Client: The target is the Hpt domain-containing protein from Sulfitobacter geojensis. The binder is a nanobody, and both chains are numbered sequentially as shown.
Target sequence: MKDIADMLPGIERIQQRFLDMLKDRQGTIAHHVLAAWESKVAGEVVGHLDAAKAVLHQIAGSAGSLGFDELGQAARDCENEIISHLRSPEGELITLPAGLMKLLGNFLTLSKDLIGDS
Starting nanobody, the first template: QVQLVESVGGLVQPGDSLRLSCAASGPSISRYSMAWFRQVPGKEREFVSHIFDEDYTRYADSVEGRFTISRDSAKRTVYLQMNTLAPEDTAAYYCAAERFGLLPPRSPDEVDSWGQGTLVTVSS

Folding the sequences together gives this model.
Amino acid sequence: MKDIADMLPGIERIQQRFLDMLKDRQGTIAHHVLAAWESKVAGEVVGHLDAAKAVLHQIAGSAGSLGFDELGQAARDCENEIISHLRSPEGELITLPAGLMKLLGNFLTLSKDLIGDS
Amino acid sequence: QVQLVESVGGLVQPGDSLRLSCAASGPSISRYSMAWFRQVPGKEREFVSHIFDEDYTRYADSVEGRFTISRDSAKRTVYLQMNTLAPEDTAAYYCAAERFGLLPPRSPDEVDSWGQGTLVTVSS
Repeated sequence: MKDIADMLPGIERIQQRFLDMLKDRQGTIAHHVLAAWESKVAGEVVGHLDAAKAVLHQIAGSAGSLGFDELGQAARDCENEIISHLRSPEGELITLPAGLMKLLGNFLTLSKDLIGDS
Repeated sequence: QVQLVESVGGLVQPGDSLRLSCAASGPSISRYSMAWFRQVPGKEREFVSHIFDEDYTRYADSVEGRFTISRDSAKRTVYLQMNTLAPEDTAAYYCAAERFGLLPPRSPDEVDSWGQGTLVTVSS
């Protein structure tokens, strides 16, 4: 396959801008999920998970078209699991499922690999 | 399968420091979080420390401030720096790996791979 830059002029600048934004976005996602994990108040958990979900949604919607397919799928998987958890009865909301935490670990690992942060 | 091999432990005096290392090998090792557990004979394994990366580390209350977990940049070796050792720290120390674990495992059953353990003795 030819270099994607030859087929889509300017794509490299857009890709780099995406990665620059990812530095902040991955940190924002992690902050909210960890805050949700530590909270004992259902309303706080919902608020934090909604905030993380919104950022994950933006990443899932754009990453694939920029050639970051694995990252995009990881973001979508996290978003879907958050949506599923938010449907839980109120008494179950404060206990984040282990599966969500593993999906987030995968997403953060991929993000840091792309950013070049070890 | 991930394989874990701990360094040789030791016999030390109260107040001493000791550093343990754990060599990790296997496919996709960079996608595993690492932890240390310890076990006094006749008791259950207890959580000591966990590292997802340098930004996300956690410690058991009994060791916080005295122990430090770290991981090399290649993610093939995890370390446990143990300072201000006391007789209560005497135990077999186990290296553990969990796939994609952002936070410490909720129980030993969530650990994917264990090391063979290494004995640390702090004389009374």

Consultant: Structures and outcomes here are computed, not measured: each verdict on binding rests on how a structure prediction model rated the interface.

Client: The first candidate is Glu98Val. Glu98, in the binder's CDR3, packs on the target's helix residue Lys102 and forms a salt bridge with it. Does the swap push predicted affinity up or down?

Consultant: Down, by the prediction, so the template stays. The model offers no pose of Val98 firm enough to read contacts from. Charge is the likely reason: valine cannot pair with the positive Lys102.

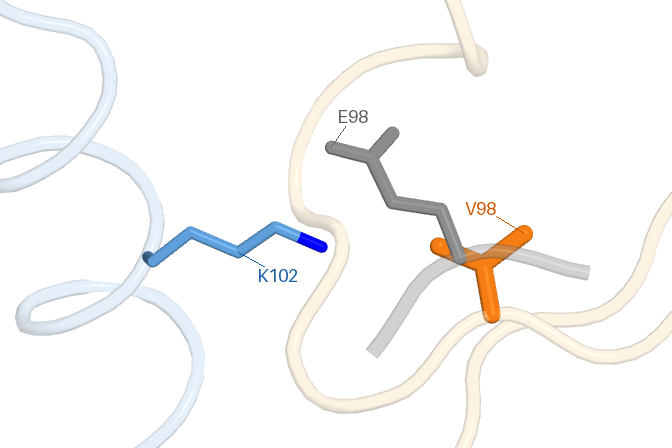
Glu98Val beside the target's Lys102, with the old side chain gray, the new one orange and the target blue. In every panel, a dashed line is a polar contact in that particular model; a bond that most other predictions lack is treated as absent in the text.

Client: Next, Tyr56Asn with Arg58His, both in CDR2. Tyr56 packs on the target's Ala30 and Leu34; Arg58 forms a salt bridge with its Glu38. Is complex formation favoured or disfavoured?

Consultant: Strongly disfavoured, the model predicts, and the template is unchanged. The new contacts can't be read reliably. Asparagine is probably too small and polar to replace an aromatic ring against Ala30 and Leu34, but the two swaps came together, so neither takes the blame alone.

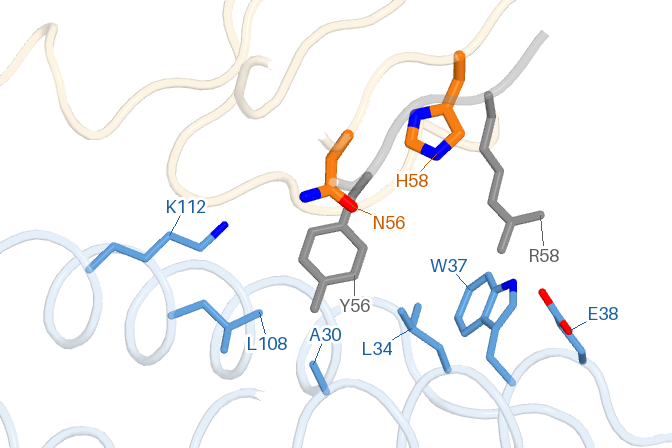
Tyr56Asn and Arg58His, with target residues Ala30, Leu34, Trp37, Glu38, Leu108 and Lys112.

Client: Now Arg58Pro with Glu98Tyr. In the template, Arg58 pairs with the target's Glu38, and Glu98 with its Lys102. How should this candidate rank?

Consultant: Far below the template in predicted binding, so it is dropped. Neither new side chain is placed dependably. The candidate gives up two charged partners at once, a plausible cause, though their shares can't be separated.

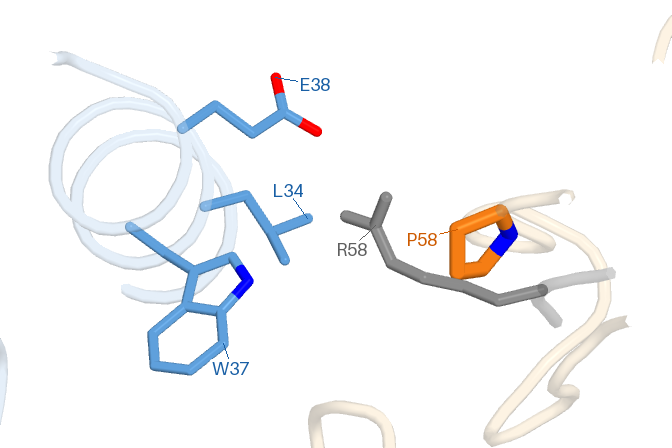
Arg58Pro, with target residues Leu34, Trp37 and Glu38.

Client: Consider Arg58Ile with Leu103Lys. Arg58 has its salt bridge to the target's Glu38; Leu103, in CDR3, packs on the target's Leu34, Trp37 and Met101. A gain or a loss?

Consultant: Seemingly a loss, in the model's prediction, and the template holds. No trustworthy contacts emerge for either residue. Lysine's charge probably suits that greasy patch poorly, but isoleucine also forfeits the pairing with Glu38, so the cause stays open.

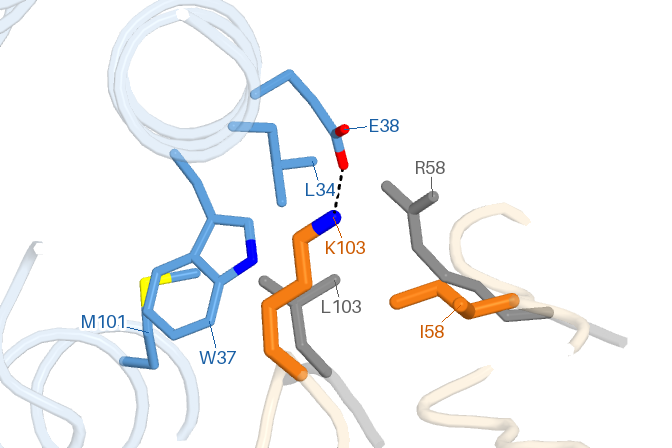
Leu103Lys and Arg58Ile, with target residues Leu34, Trp37, Glu38 and Met101.

Client: Leu103Phe, then, on its own. The leucine touches the target's Leu34, Trp37 and Met101. Tighter, looser or the same?

Consultant: About the same, as predicted, so it isn't carried forward. Phe103 keeps all three contacts. Both side chains are greasy, which probably explains why the patch accepts either.

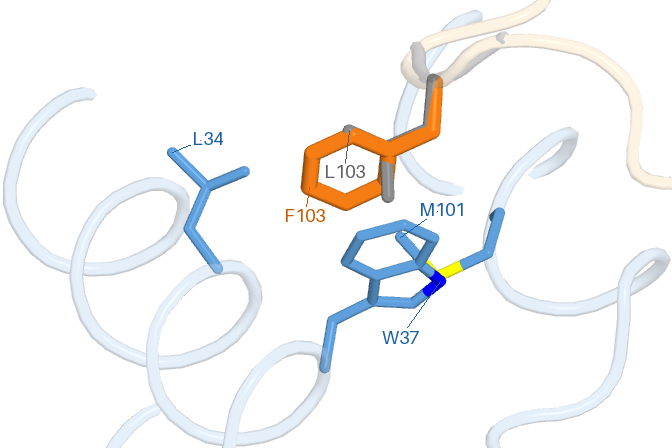
Leu103Phe, with target residues Leu34, Trp37 and Met101.

Client: The next candidate joins Phe52Ile and Glu98His. Phe52, in CDR2, packs on the target's Gly105 and Leu108; Glu98 holds its salt bridge to Lys102. Affinity up or down?

Consultant: Well down, by the prediction; the template remains. The model settles on no dependable placement for either swap. Isoleucine lacks Phe52's flat ring and histidine lacks glutamate's negative charge, so either could be responsible.

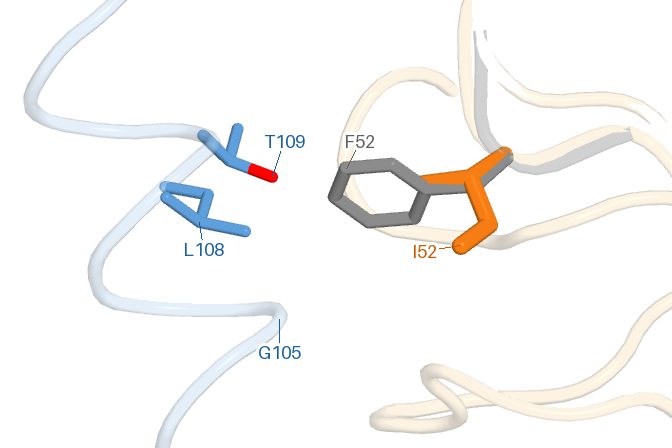
Phe52Ile laid onto the earlier design's pose, with target residues Gly105, Leu108 and Thr109.

Client: Take Arg106Leu. Arg106, in CDR3, has a side-chain hydrogen bond to the backbone of the target's loop residue Leu96. Is complex formation favoured or disfavoured?

Consultant: Neither, the model predicts; formation is about level, and the template keeps its arginine. Leu106 has no lasting contact with the target, but the binder's Leu102 now also packs on the target's Leu34 and Leu104. That extra greasy contact may offset the lost hydrogen bond.

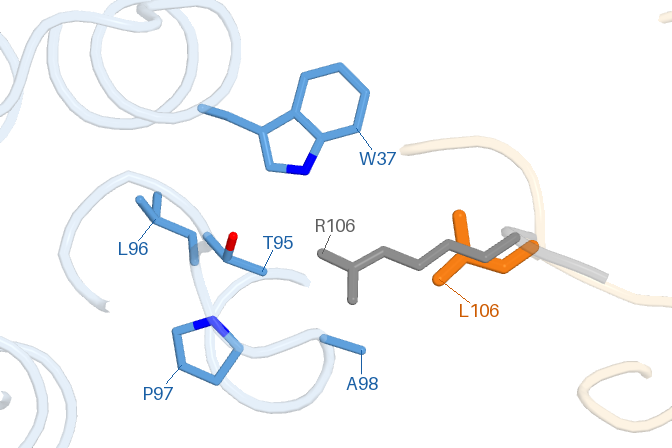
Arg106Leu, with target residues Trp37, Thr95, Leu96, Pro97 and Ala98.

Client: Leu102Tyr comes next. In the template, this CDR3 leucine packs on the target's Leu108. Where does the candidate rank?

Consultant: Below the template in predicted binding, so leucine stays. Tyr102's contacts can't be read with any assurance. Its larger, more polar side chain may fit poorly in greasy surroundings.

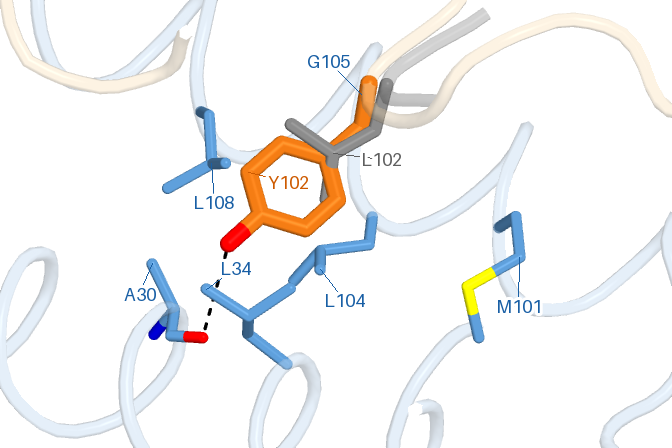
Leu102Tyr, with target residues Ala30, Leu34, Met101, Leu104, Gly105 and Leu108.

Client: And Phe52Thr, alone? Phe52 packs on the target's Gly105 and Leu108.

Consultant: Seemingly a heavy loss, according to the prediction; the template is kept. No reliable position emerges for Thr52. Threonine is small and partly polar, so it probably can't replace the ring's greasy surface.

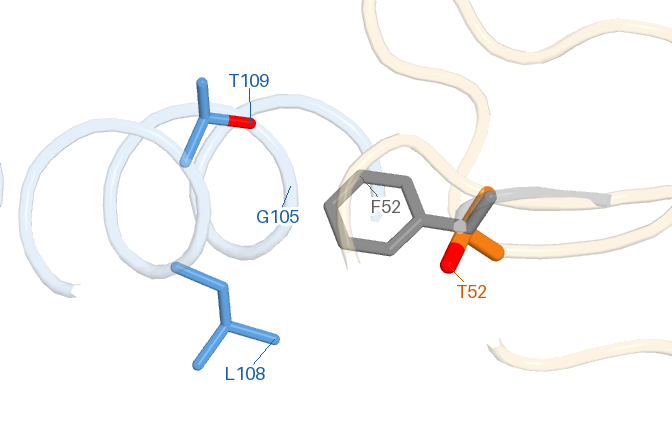
Phe52Thr laid onto the earlier design's pose, with target residues Gly105, Leu108 and Thr109.

Client: Give me a verdict on Phe100Asp. Phe100, in CDR3, packs on the target's Lys102, Gly105 and Asn106. Tighter, looser or the same?

Consultant: Tighter, by prediction, and Asp100 joins the template. It still packs on Gly105 and Asn106, while the backbone of the binder's Arg99 gains a hydrogen bond to the target's Lys102. A small acidic side chain probably suits polar Asn106 and nearby, positive Lys102 better than a greasy ring.

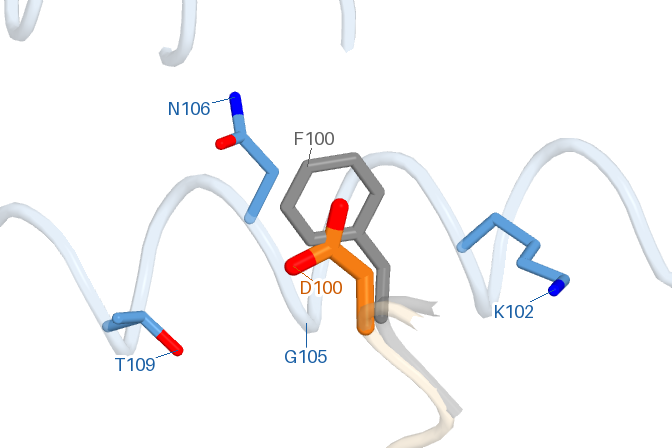
Phe100Asp, with target residues Lys102, Gly105, Asn106 and Thr109.

Client: On that new template, Arg31Ile. Arg31, in CDR1, now hydrogen-bonds to the target's Asn106 and packs on its Thr109. Affinity up or down?

Consultant: Sharply down, the model predicts, so arginine stays. Ile31 makes only marginal contact with Thr109. The likely reason is polarity: isoleucine can't make the hydrogen bond to Asn106.

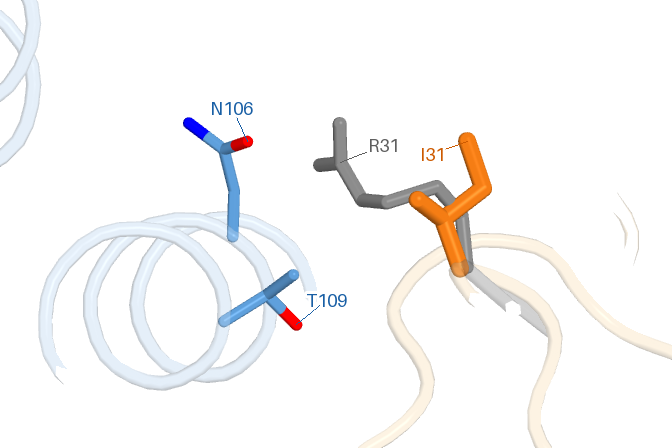
Arg31Ile, with target residues Asn106 and Thr109.

Client: Arg58Trp by itself, next. Arg58 packs on the target's Trp37 and Glu38 and keeps its salt bridge to Glu38. Is complex formation favoured?

Consultant: Neither favoured nor disfavoured, on the prediction; it is about level, and the template doesn't change. Trp58 finds no stable contact, and the binder's Arg106 also loses its hydrogen bond to the target's Leu96 backbone. The contacts don't explain why this costs nothing.

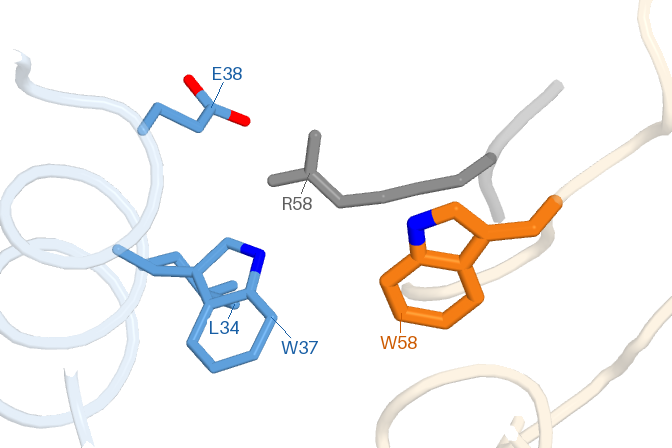
Arg58Trp, with target residues Leu34, Trp37 and Glu38.

Client: Then Phe52Tyr with Asp100Pro. Phe52 packs on the target's Gly105 and Leu108, and Asp100 on its Gly105 and Asn106. How does the pair rank?

Consultant: Far below the template in predicted binding, and it is set aside. The model can't place either residue securely. Proline removes the acidic group and stiffens the loop, a possible cause, but the tyrosine's part is unknown.

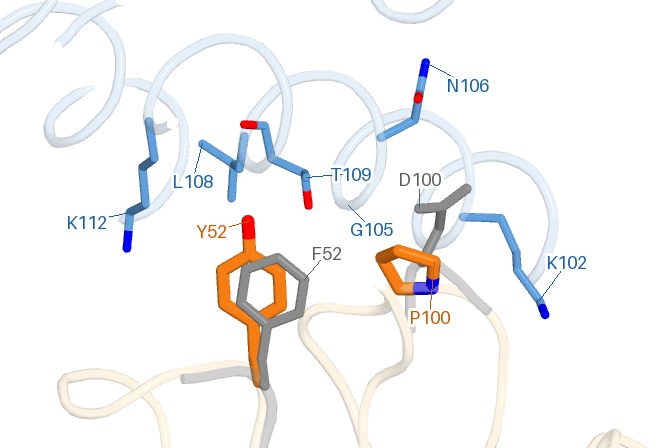
Asp100Pro and Phe52Tyr laid onto the earlier design's pose, with target residues Lys102, Gly105, Asn106, Leu108, Thr109 and Lys112.

Client: Back to position 31, with Arg31His. The arginine hydrogen-bonds to the target's Asn106 and packs on its Thr109. A gain or a loss?

Consultant: Seemingly a gain, the prediction says, so the template now carries His31 and Asp100. His31 packs on the target's Thr109 and Leu110, and Asp100 now reaches Lys102. The hydrogen bonds from Arg31 to Asn106 and from Arg106 to Leu96 are gone. Histidine's compact, polar ring may simply fit better here.

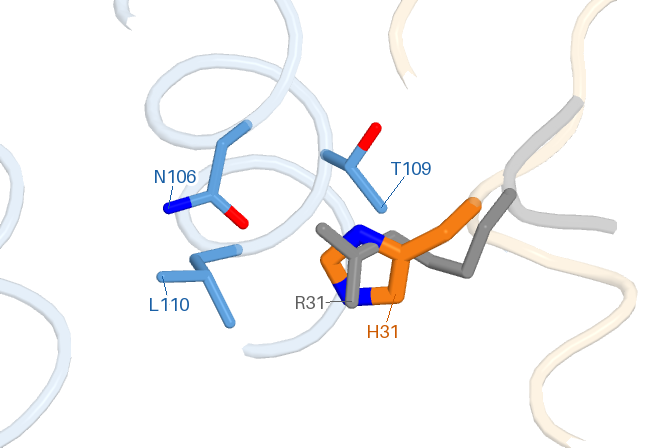
Arg31His, with target residues Asn106, Thr109 and Leu110.

Client: Phe52Leu, now. The phenylalanine still packs on the target's Gly105 and Leu108. Tighter, looser or the same?

Consultant: Much looser, by prediction; Phe52 stays in the template. Leu52's contacts can't be established. Leucine is greasy too, so what is missing is probably the aromatic ring.

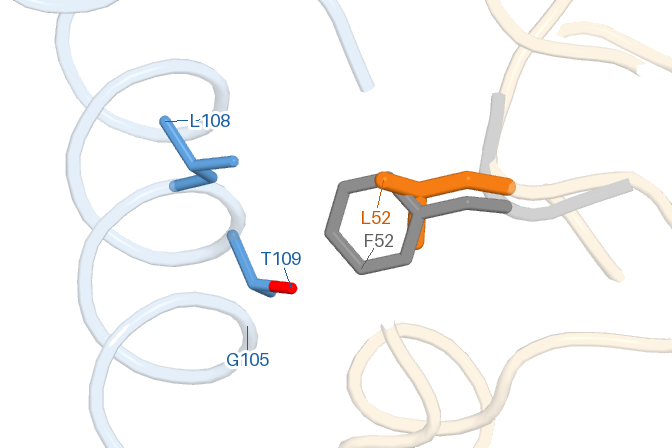
Phe52Leu laid onto the earlier design's pose, with target residues Gly105, Leu108 and Thr109.

Client: The next candidate pairs Arg58Trp with Leu103Val. Arg58 has its salt bridge to the target's Glu38; Leu103 packs on Leu34, Trp37 and Met101. Affinity up or down?

Consultant: Up, the model predicts, and both swaps enter the template. Trp58 now packs on the target's Leu34, while Val103 keeps Trp37 and Met101 but leaves Leu34. Perhaps the smaller valine makes room for tryptophan. Arg58Trp alone was level on an earlier template, and Leu103Val was never tried alone, so the credit is shared.

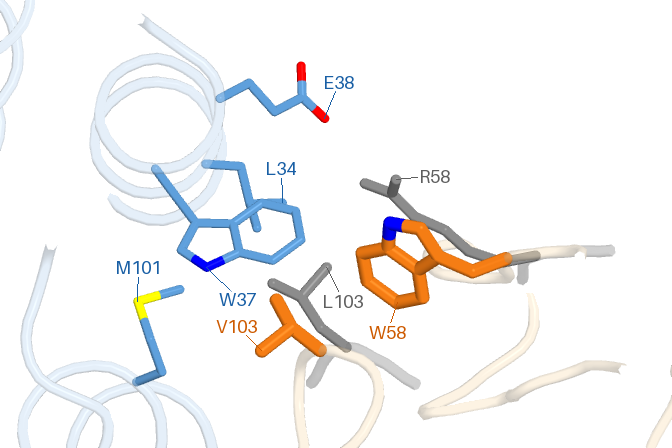
Leu103Val and Arg58Trp, with target residues Leu34, Trp37, Glu38 and Met101.

Client: What of Asp53Phe? Asp53, in CDR2, packs on the target's Lys112 and forms a salt bridge with it. Is complex formation favoured or disfavoured?

Consultant: Strongly disfavoured, in the prediction, so Asp53 remains. Phe53 packs on the target's Leu108, Thr109 and Lys112, but the binder shifts: His31 loses Thr109, Phe52 trades Gly105 for Met101, and Tyr56 loses Leu34. His50 gains contact with Glu38. Losing the charge pairing with Lys112 is the likeliest reason.

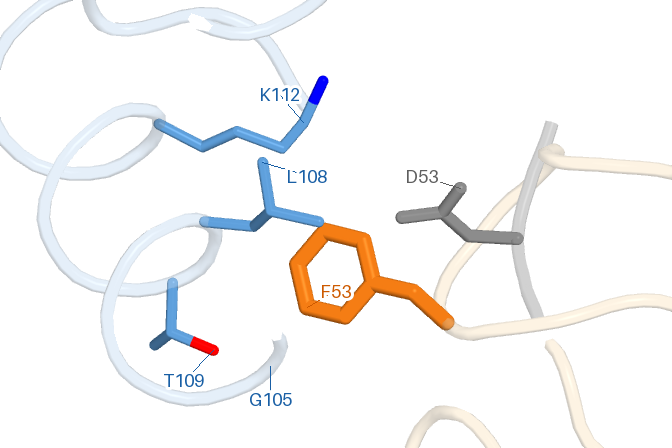
Asp53Phe, with the old binder laid onto the new pose and target residues Gly105, Leu108, Thr109 and Lys112.

Client: And Arg106Pro? Arg106 has its side-chain hydrogen bond to the backbone of the target's Leu96. How does it rank?

Consultant: Far below the template in predicted binding, so arginine stays. Pro106 has no dependable placement. Since Arg106Leu was level, the lost hydrogen bond is a weak explanation; proline's rigidity in the loop is a likelier one.

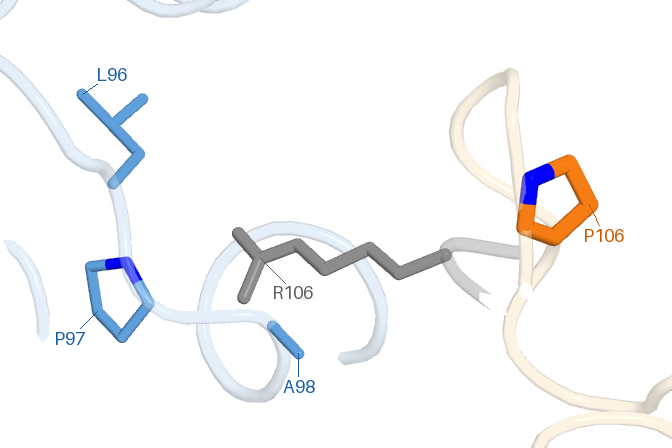
Arg106Pro laid onto the earlier design's pose, with target residues Leu96, Pro97 and Ala98.

Client: Which design finishes as the best?

Consultant: The template with Arg31His, Arg58Trp, Phe100Asp and Leu103Val, predicted to bind far better than the starting nanobody.
Best design: QVQLVESVGGLVQPGDSLRLSCAASGPSISHYSMAWFRQVPGKEREFVSHIFDEDYTWYADSVEGRFTISRDSAKRTVYLQMNTLAPEDTAAYYCAAERDGLVPPRSPDEVDSWGQGTLVTVSS

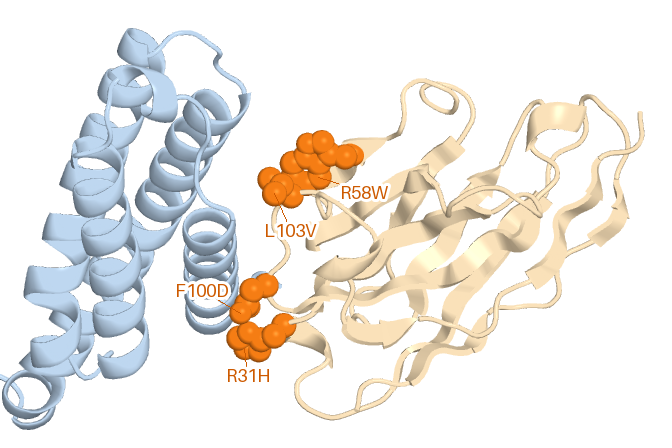
The whole final complex, with the target pale blue, the binder pale orange and the side chains that differ from the start shown as orange spheres.

Client: So what does this target want from a binder?

Consultant: The predictions favor a greasy centre ringed by matched charges. Position 52 should stay phenylalanine, against Gly105 and Leu108: leucine and threonine fail alone, while isoleucine and tyrosine fail only in pairs. Leucine suits 102, where tyrosine does worse. Position 103 tolerates leucine or phenylalanine, and valine alongside Trp58; lysine there is doubtful. Keep Tyr56 against Ala30 and Leu34, though its one replacement came with another swap.

For charge, keep an acid at 98 for Lys102 and at 53 for Lys112. Aspartate at 100 improves on phenylalanine near Asn106 and Lys102. At 31, near Thr109, histidine beats arginine, and isoleucine is poor.

Position 58 can give up its salt bridge to Glu38 for tryptophan; its other replacements lost only in company. The hydrogen bond from Arg106 looks expendable, but proline there does not. Above all, avoid trading away the ring at 52 or the acids facing the target's lysines.